The binder covers a surface of strands and loops on a cupin domain-containing protein, where a tryptophan and a tyrosine lie among histidines and charged side chains. The starting design is an 84-residue minibinder that meets this surface with its second and third helices.

Target sequence: MKVTKKSHESFVREDAHGGSGGRKLLLADNEMKNVQGMTHGFLPAGSKFAWHNHDKLNEVMYVLKGQGTVRDEDGIYPYNVGDVFVFPEGIYHEIENTSNEEHEYMFVRVYL

Starting binder sequence: MTVREQERRRRELARRVEALEEWIETMDEEDIPGIAKEINDLAEAFFPLLDAAKDPKVRKAILEVMYALGDAANEHEERAEEMQ

Computed backbone of the complex, before any changes:
């Protein structure tokens, strides 16, 4: 196997139903062993990735742009550019853009 | 927020949860966006009650509802989940 490149120009932003966010799919399921996906996520001003969890996956979020909050059952945690959050399998969480600008993240989802 | 106000709000939200459950049982495909929104709105409405709850039994009861809302969100928001 050799190095694989995906050009940044090849990614198409897809917006969620209802306008609650968008993403560019960087790695799809089955492209890399043990990785369910990698996405460049976009969250409009005042919007949120609503309360949910993931089954059989751990998720990592790296903050590319913006300042906002992450919530779990125990509290609210501010995020800033460069912060890393780990969402373990089964842990309910919410990510909120508390600002008037669009925020951006890198998400990686890994199979247990 | 007082304990009495917390109890009143919990009863109000419980009625909305019951209505949502009935809606899900009778929904068609066109209802999915509205159902997804109400699931999220209810979860948001429970956060102040969760944050204010001091009695462990009350806190546990709120969390059980919020877990069910999160599970419903997973089921009705698969497109949104895939975009994260």

On helix 2, Ala43 and Phe47 rest against target Trp51, while Glu44 and Asp51 form salt bridges with target Lys48 and Arg71, respectively. Helix 3 runs past target Trp51, Asn53, Glu73, Asp74 and Tyr92. Residues belong to the binder unless identified as the target's.

Every structure and effect described here is computed, and none comes from a binding measurement. Each variant is made from the running best, initially the starting design, and compared with it.

## Variant 1

Replacing Glu29 with Arg and Glu77 with Phe is predicted to destabilize the complex greatly. Neither glutamate, on helices 2 and 3 respectively, has a steady target contact, and the variant cannot be placed reliably, so the contacts offer no explanation.

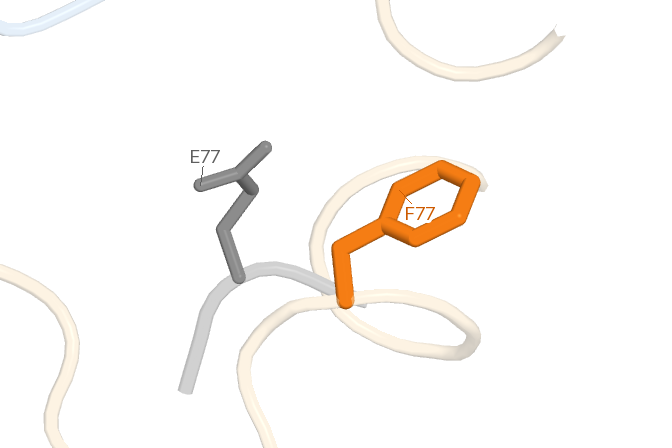
Glu77 to Phe, with no target residue near enough to draw; close-ups show old side chains in gray, new ones in orange and target residues in blue. The close-ups each come from a single predicted structure, whose polar contacts are dashed; a bond that most other predictions lack is treated as absent in the text.

## Variant 2

Leu63 to His with Glu82 to Arg, both on helix 3, has a strongly negative predicted effect. Leu63 lies against target Glu73, whereas Glu82 has no steady partner. A polar ring may fit the leucine's place poorly, although the new binding geometry is uncertain.

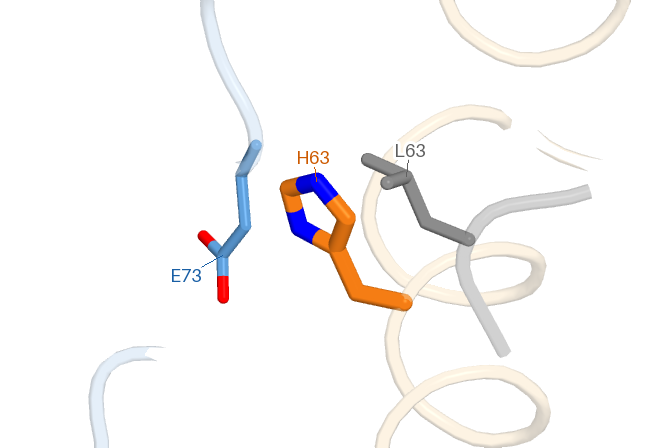
Leu63 to His beside target Glu73.

## Variant 3

Arg4 to Glu on helix 1 and Arg79 to Lys on helix 3 leave the score essentially unchanged, and neither is kept. The binder shifts, but neither position holds a target contact before or after, which may explain why even a charge reversal is tolerated.

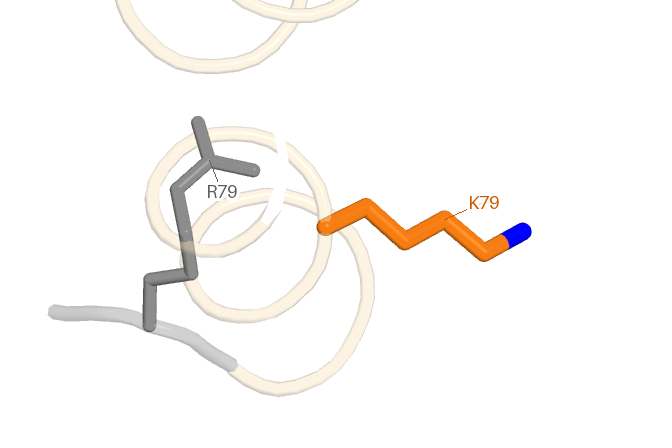
Arg79 to Lys, with the old binder laid onto the new pose and no target residue in range.

## Variant 4

With Asn74 to Ala and Gln84 to Arg, the design is far inferior by the score. Alanine cannot make the hydrogen bonds that Asn74, on helix 3, forms with the backbone and side chain of target Asn53. The terminal residue also loses its faint contact with target Arg23. The binder shifts, and Asn40 and Tyr67 stop packing against target Ala50 and Glu73, respectively.

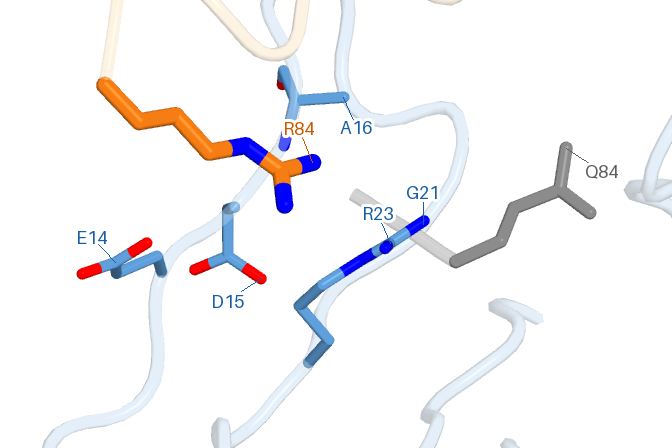
Gln84 to Arg near target Asp15, Ala16 and Arg23, with the old binder laid onto the new pose.

## Variant 5

The predicted effect of Leu63 to Glu and Glu81 to Arg, both on helix 3, is strongly negative. No dependable arrangement of the complex emerges. An acid at position 63 might repel target Glu73, but the replacement of Glu81, which only grazes target His52 and His54, may also contribute.

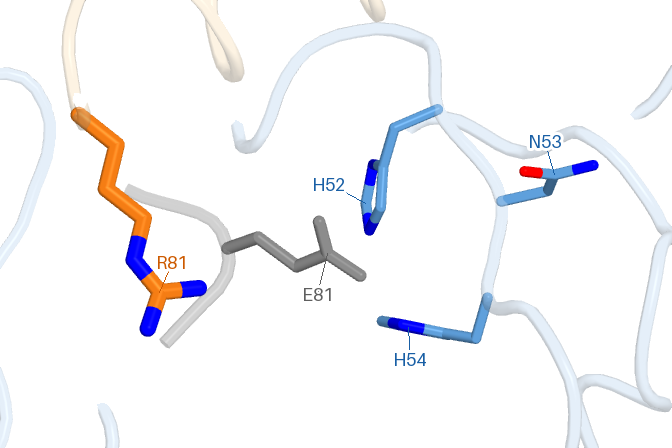
Glu81 to Arg near target His52, Asn53 and His54, with the variant laid onto the earlier pose.

## Variant 6

Asn74 to Pro with Arg79 to Lys is predicted to destabilize the complex. The hydrogen bonds to target Asn53 disappear, as does the packing of Tyr67 against target Glu73. Lys79 has no steady contact and is tolerated in variant 3, so the likelier cause is proline, which lacks the side-chain amide and can distort a helix.

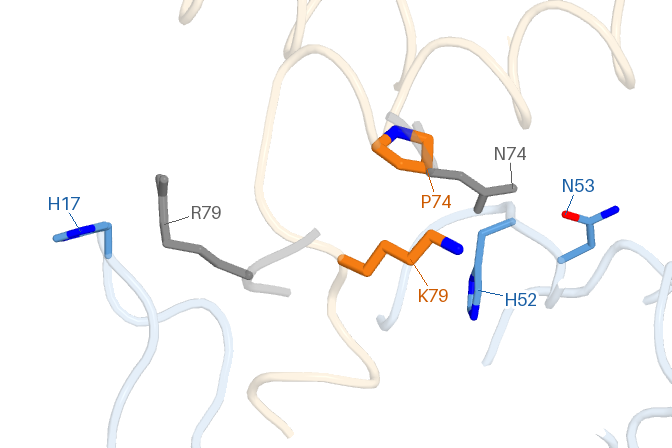
Asn74 to Pro and Arg79 to Lys, with target His17, His52 and Asn53.

## Variant 7

Asp71 to Val and Met83 to Phe, both on helix 3, give a design that is far inferior by the score. Asp71 touches and hydrogen-bonds to target Tyr92, while Met83 only brushes target Ala16. Valine cannot supply that hydrogen bond, a plausible cost, though the variant's placement is too uncertain to confirm it.

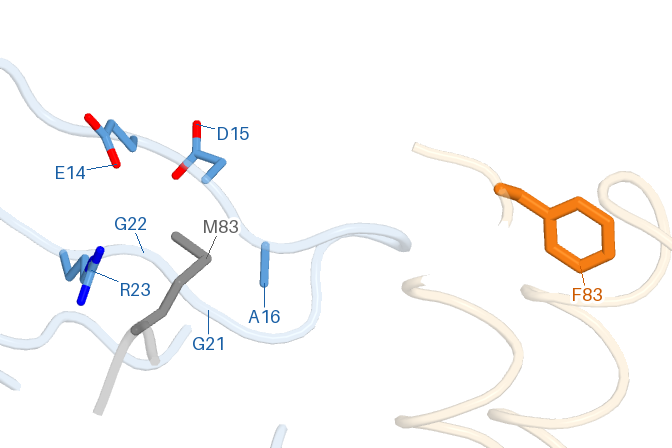
Met83 to Phe near target Asp15, Ala16 and Arg23, with the variant laid onto the earlier pose.

## Variant 8

Ala73 to Ser and Glu77 to Phe, both on helix 3, are predicted to stabilize the complex, and this variant becomes the running best. Where alanine scarcely reaches target Trp51, serine, with its added hydroxyl, hydrogen-bonds to that residue's backbone. Phe77 packs against target Ser20 and Ala50, where the glutamate has no steady contact. Glu78 also engages target Ala16 and His17, while Asn40 loses its packing against target Ala50.

Phe77 is present in the much poorer variant 1 as well, so it does not guarantee a gain, and neither replacement can be credited alone.

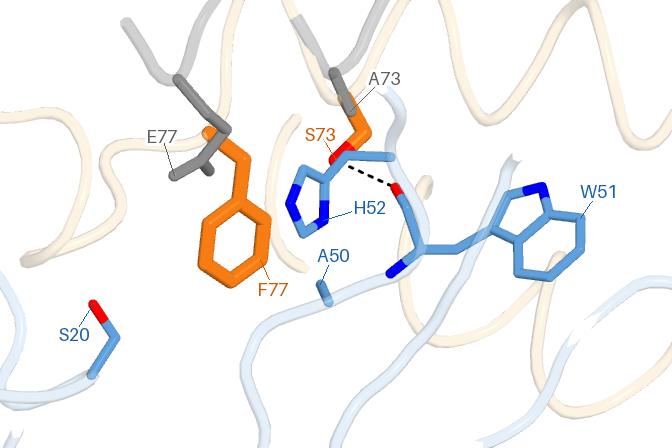
Ala73 to Ser and Glu77 to Phe, with target Ser20, Ala50, Trp51 and His52.

## Variant 9

Met66 to Gly with Arg79 to Tyr, both on helix 3, has a positive predicted effect, and both pass into the running best. Glycine gives up methionine's packing against target Trp51 but keeps the hydrogen bond from its own backbone. Tyr79 drops the contacts with target Phe49 and His52 that Arg79 makes in variant 8.

The binder shifts: Phe46 takes over from Ala43 against target Trp51, Ile32 and Pro33 reach target His17 and Gly18, and Glu44 is no longer close to the like charges of target Glu94 and Glu96. Removing bulk at position 66 may permit this seating, although the two replacements are not separated.

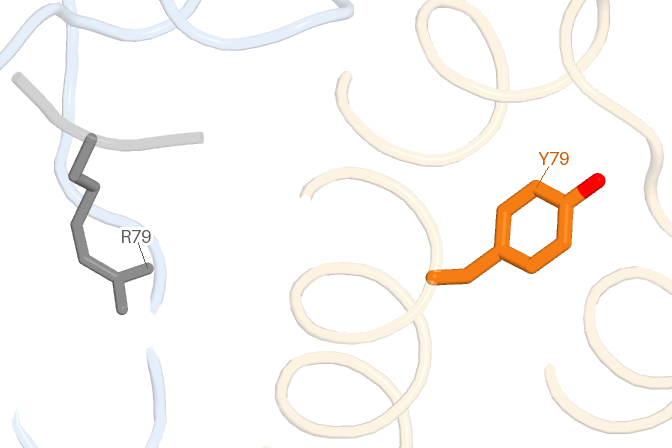
Arg79 to Tyr, with the old binder laid onto the new pose and no target residue in range.

## Variant 10

The predicted effect of Glu29 to Arg and Met83 to Leu is about neutral, so the running best stands. Both original residues only skim target His17, and neither new one makes a steady contact. These marginal contacts appear to contribute little.

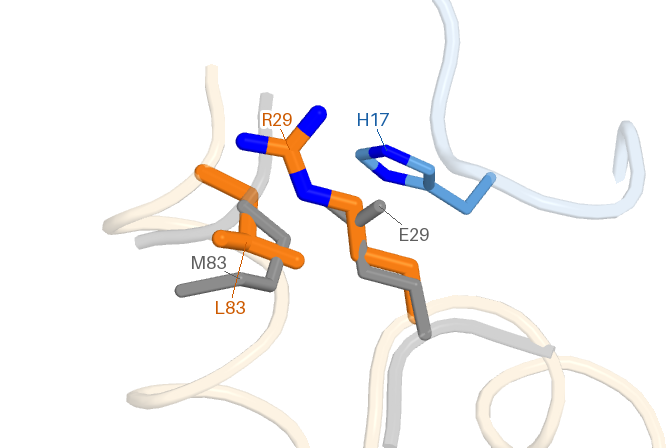
Met83 to Leu and Glu29 to Arg, with target His17.

## Variant 11

Gly66 to Met and Gly70 to Ala, a turn apart on helix 3, are predicted to destabilize the complex greatly. Met66 packs against target Trp51 but loses the backbone hydrogen bond, and Ala70 turns faint contacts with target Trp51 and Tyr92 into packing. The binder moves, Ile32, Pro33 and Phe46 lose their contacts, and Glu44 again approaches target Glu94. The added bulk may wedge the binder out of its better seating.

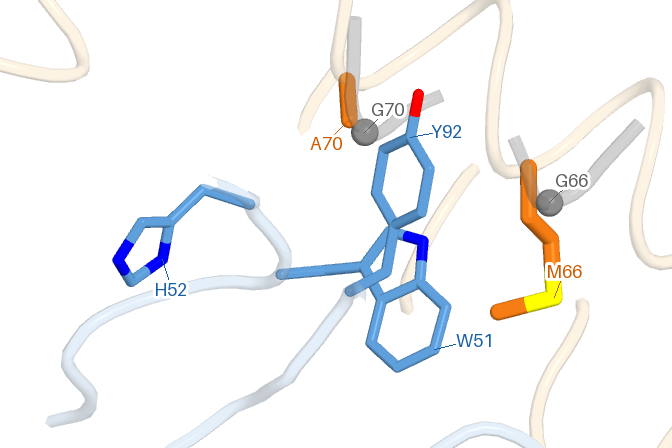
Gly70 to Ala and Gly66 to Met, with target Trp51, His52 and Tyr92.

## Variant 12

A design carrying Asn40 to Gln and Asn74 to His is far inferior by the score. Position 40, on helix 2, loses only glancing contacts with target Lys48, Ala50 and Glu94. His74 keeps the hydrogen bond to the backbone of target Asn53 but not the one to its side chain, suggesting that the ring only partly mimics asparagine's amide.

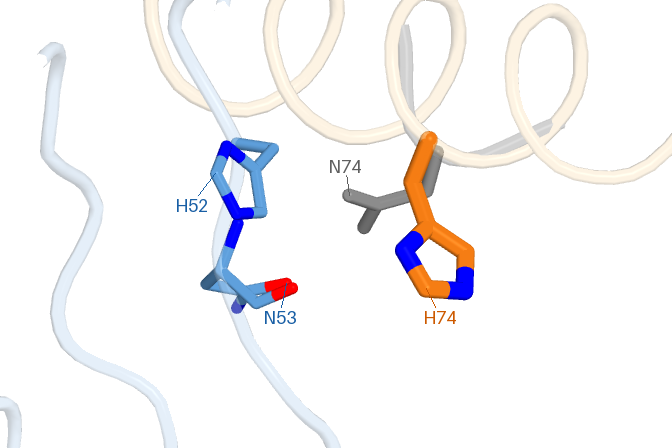
Asn74 to His beside target His52 and Asn53.

## Variant 13

For Leu50 to Met with Gly66 to Gln, the predicted effect is strongly negative. In the running best, Leu50 on helix 2 rests against target Glu73, and the Gly66 backbone bonds to target Trp51. Glutamine may crowd that close approach, but the modelled complex is too uncertain to show it.

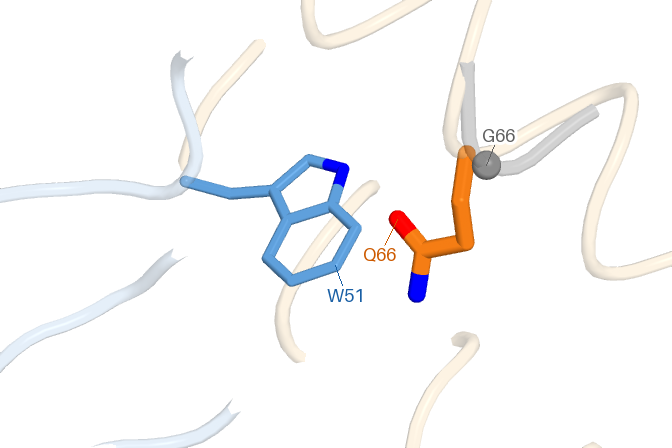
Gly66 to Gln beside target Trp51.

## Variant 14

Arg59 to Met and Leu69 to Glu, both on helix 3, are predicted to destabilize the complex severely. Methionine cannot reproduce arginine's hydrogen bond to the backbone of target Glu73, and glutamate puts a charge where leucine covers target Trp51. Either could be costly, and there is no trustworthy pose to distinguish them.

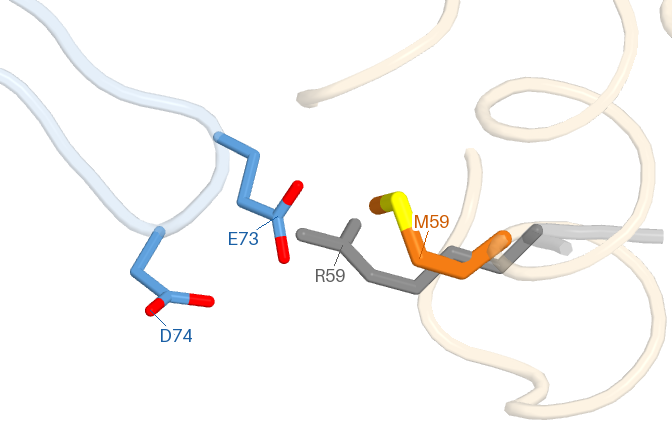
Arg59 to Met near target Glu73 and Asp74, with the variant laid onto the earlier pose.

## Variant 15

Leu63 to Phe with Gln84 to Ile is far inferior by the score. Phe63 still meets target Glu73, while position 84 trades a hydrogen bond to the backbone of target Asp15 for packing against target His54. Asn74 gains contact with target His52, but Phe46, Phe47 and Leu50 part from target Trp51, Glu94 and Glu73, respectively. The larger ring may disturb the fit of helix 2.

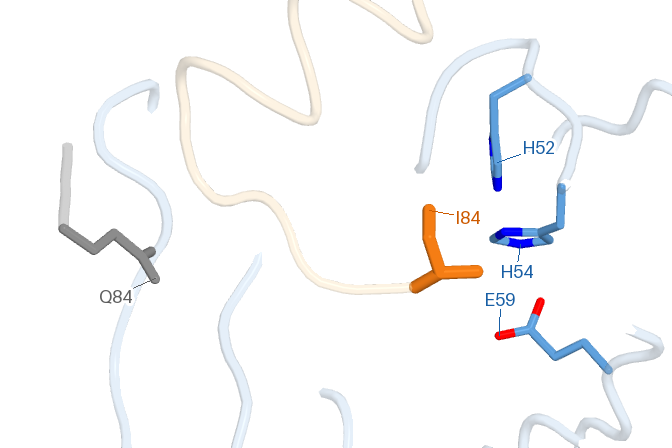
Gln84 to Ile near target His52, His54 and Glu59, with the old binder laid onto the new pose.

## Variant 16

Arg59 to Tyr and Asp71 to Tyr have a strongly negative predicted effect. The original residues hydrogen-bond to the backbone of target Glu73 and to target Tyr92, respectively. Tyrosine can form hydrogen bonds too, but its bulky ring probably misplaces the polar group. The variant's position on the target remains unresolved.

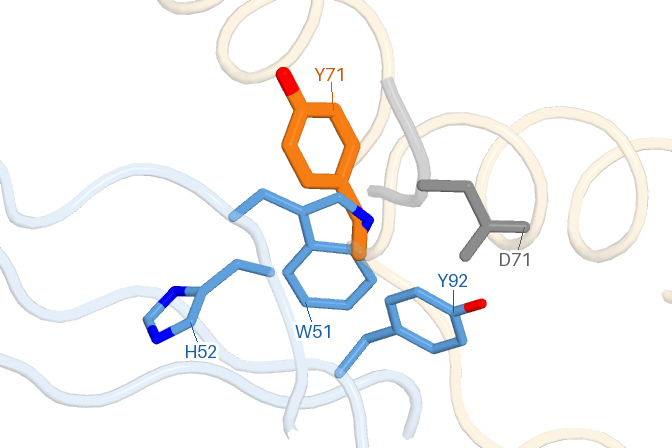
Asp71 to Tyr near target Trp51, His52 and Tyr92, with the variant laid onto the earlier pose.

## Variant 17

Together, Phe47 to Leu and Leu69 to Asn are predicted to destabilize the complex greatly. Leu47 retains contact with target Trp51 and Arg71 but no longer reaches target Glu94, and the polar Asn69 lets go of target Trp51. Glu44 gains packing against target Lys48, while Pro33 leaves target Gly18. Thinner nonpolar cover around the tryptophan is a likely contributor.

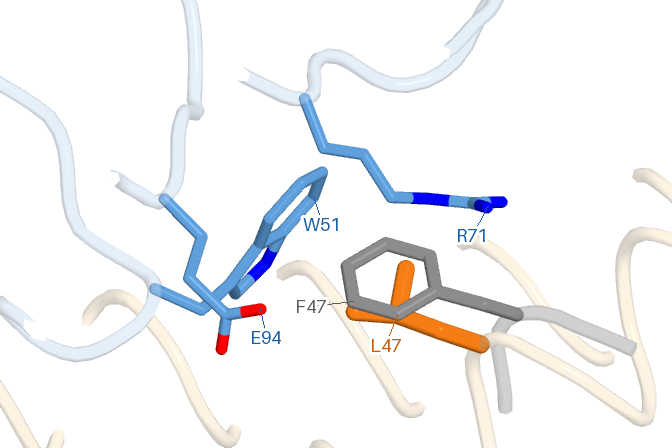
Phe47 to Leu among target Trp51, Arg71 and Glu94.

## Variant 18

With Glu44 to Tyr and Leu69 to Asn, the design is far inferior by the score. Tyrosine lacks the charge for the salt bridge with target Lys48, and asparagine again replaces a nonpolar neighbor of target Trp51. Both losses may matter, but the variant cannot be positioned with confidence.

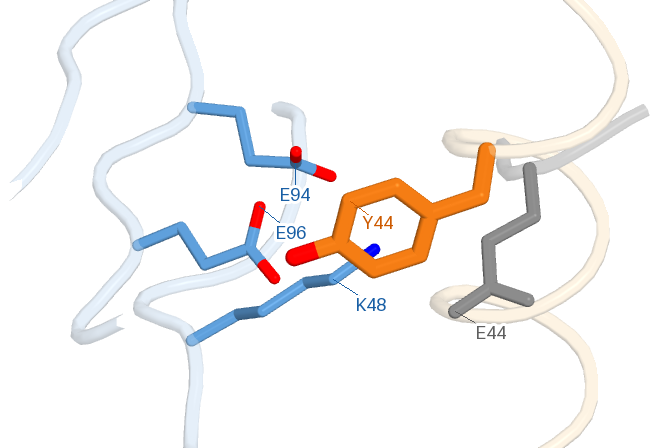
Glu44 to Tyr near target Lys48, Glu94 and Glu96, with the variant laid onto the earlier pose.

## The resulting design

The overall best is variant 9, which carries Met66 to Gly, Ala73 to Ser, Glu77 to Phe and Arg79 to Tyr. It is far superior to the starting design by the score, and its interface is predicted with confidence.

Final binder sequence: MTVREQERRRRELARRVEALEEWIETMDEEDIPGIAKEINDLAEAFFPLLDAAKDPKVRKAILEVGYALGDASNEHFEYAEEMQ

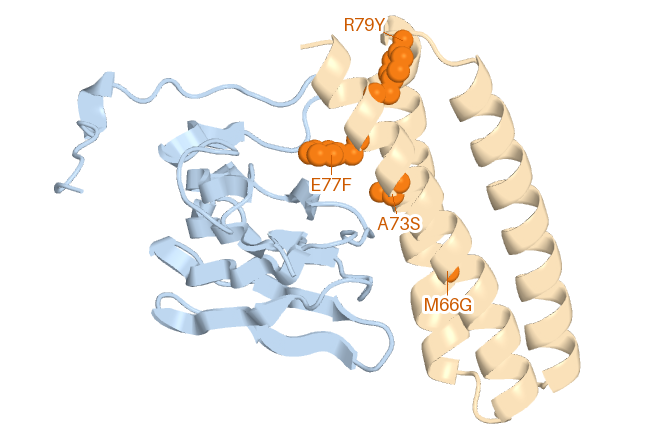
The whole final complex, with the target in pale blue, the binder in pale orange and side chains that differ from the start as orange spheres.

## What the predictions favor

Because replacements come in pairs, preferences at single positions are inferences. The predictions favor a binder that surrounds target Trp51 with nonpolar side chains, here Phe46, Phe47 and Leu69, and approaches it with small residues. Gly66 hydrogen-bonds to it through the binder's backbone, Gly70 leaves room, and Ser73 bonds to the tryptophan's backbone. Nearby, Leu50, Leu63 and Tyr67 pack against target Glu73.

Around this center, the favored side chains are matched polar partners: Asn74 for target Asn53, Asp71 for target Tyr92, and Arg59 and Tyr67 for target Glu73. The acids Glu44, Asp51 and Glu81 pair with target Lys48, Arg71 and Arg23, respectively. Ile32, Pro33 and Gln84 add contacts with the target loop from Asp15 to Gly18. Phe77 and Tyr79 are retained but are not among the steady contacts of the final complex.

The predictions disfavor added bulk at positions 66 and 70, polar or charged residues at 69, acidic or aromatic substitutes for Leu63, and loss of the hydrogen-bonding side chains at 59, 71 and 74. Extra local packing is best avoided when it costs a hydrogen bond or loosens the fit of helix 2 against target Trp51.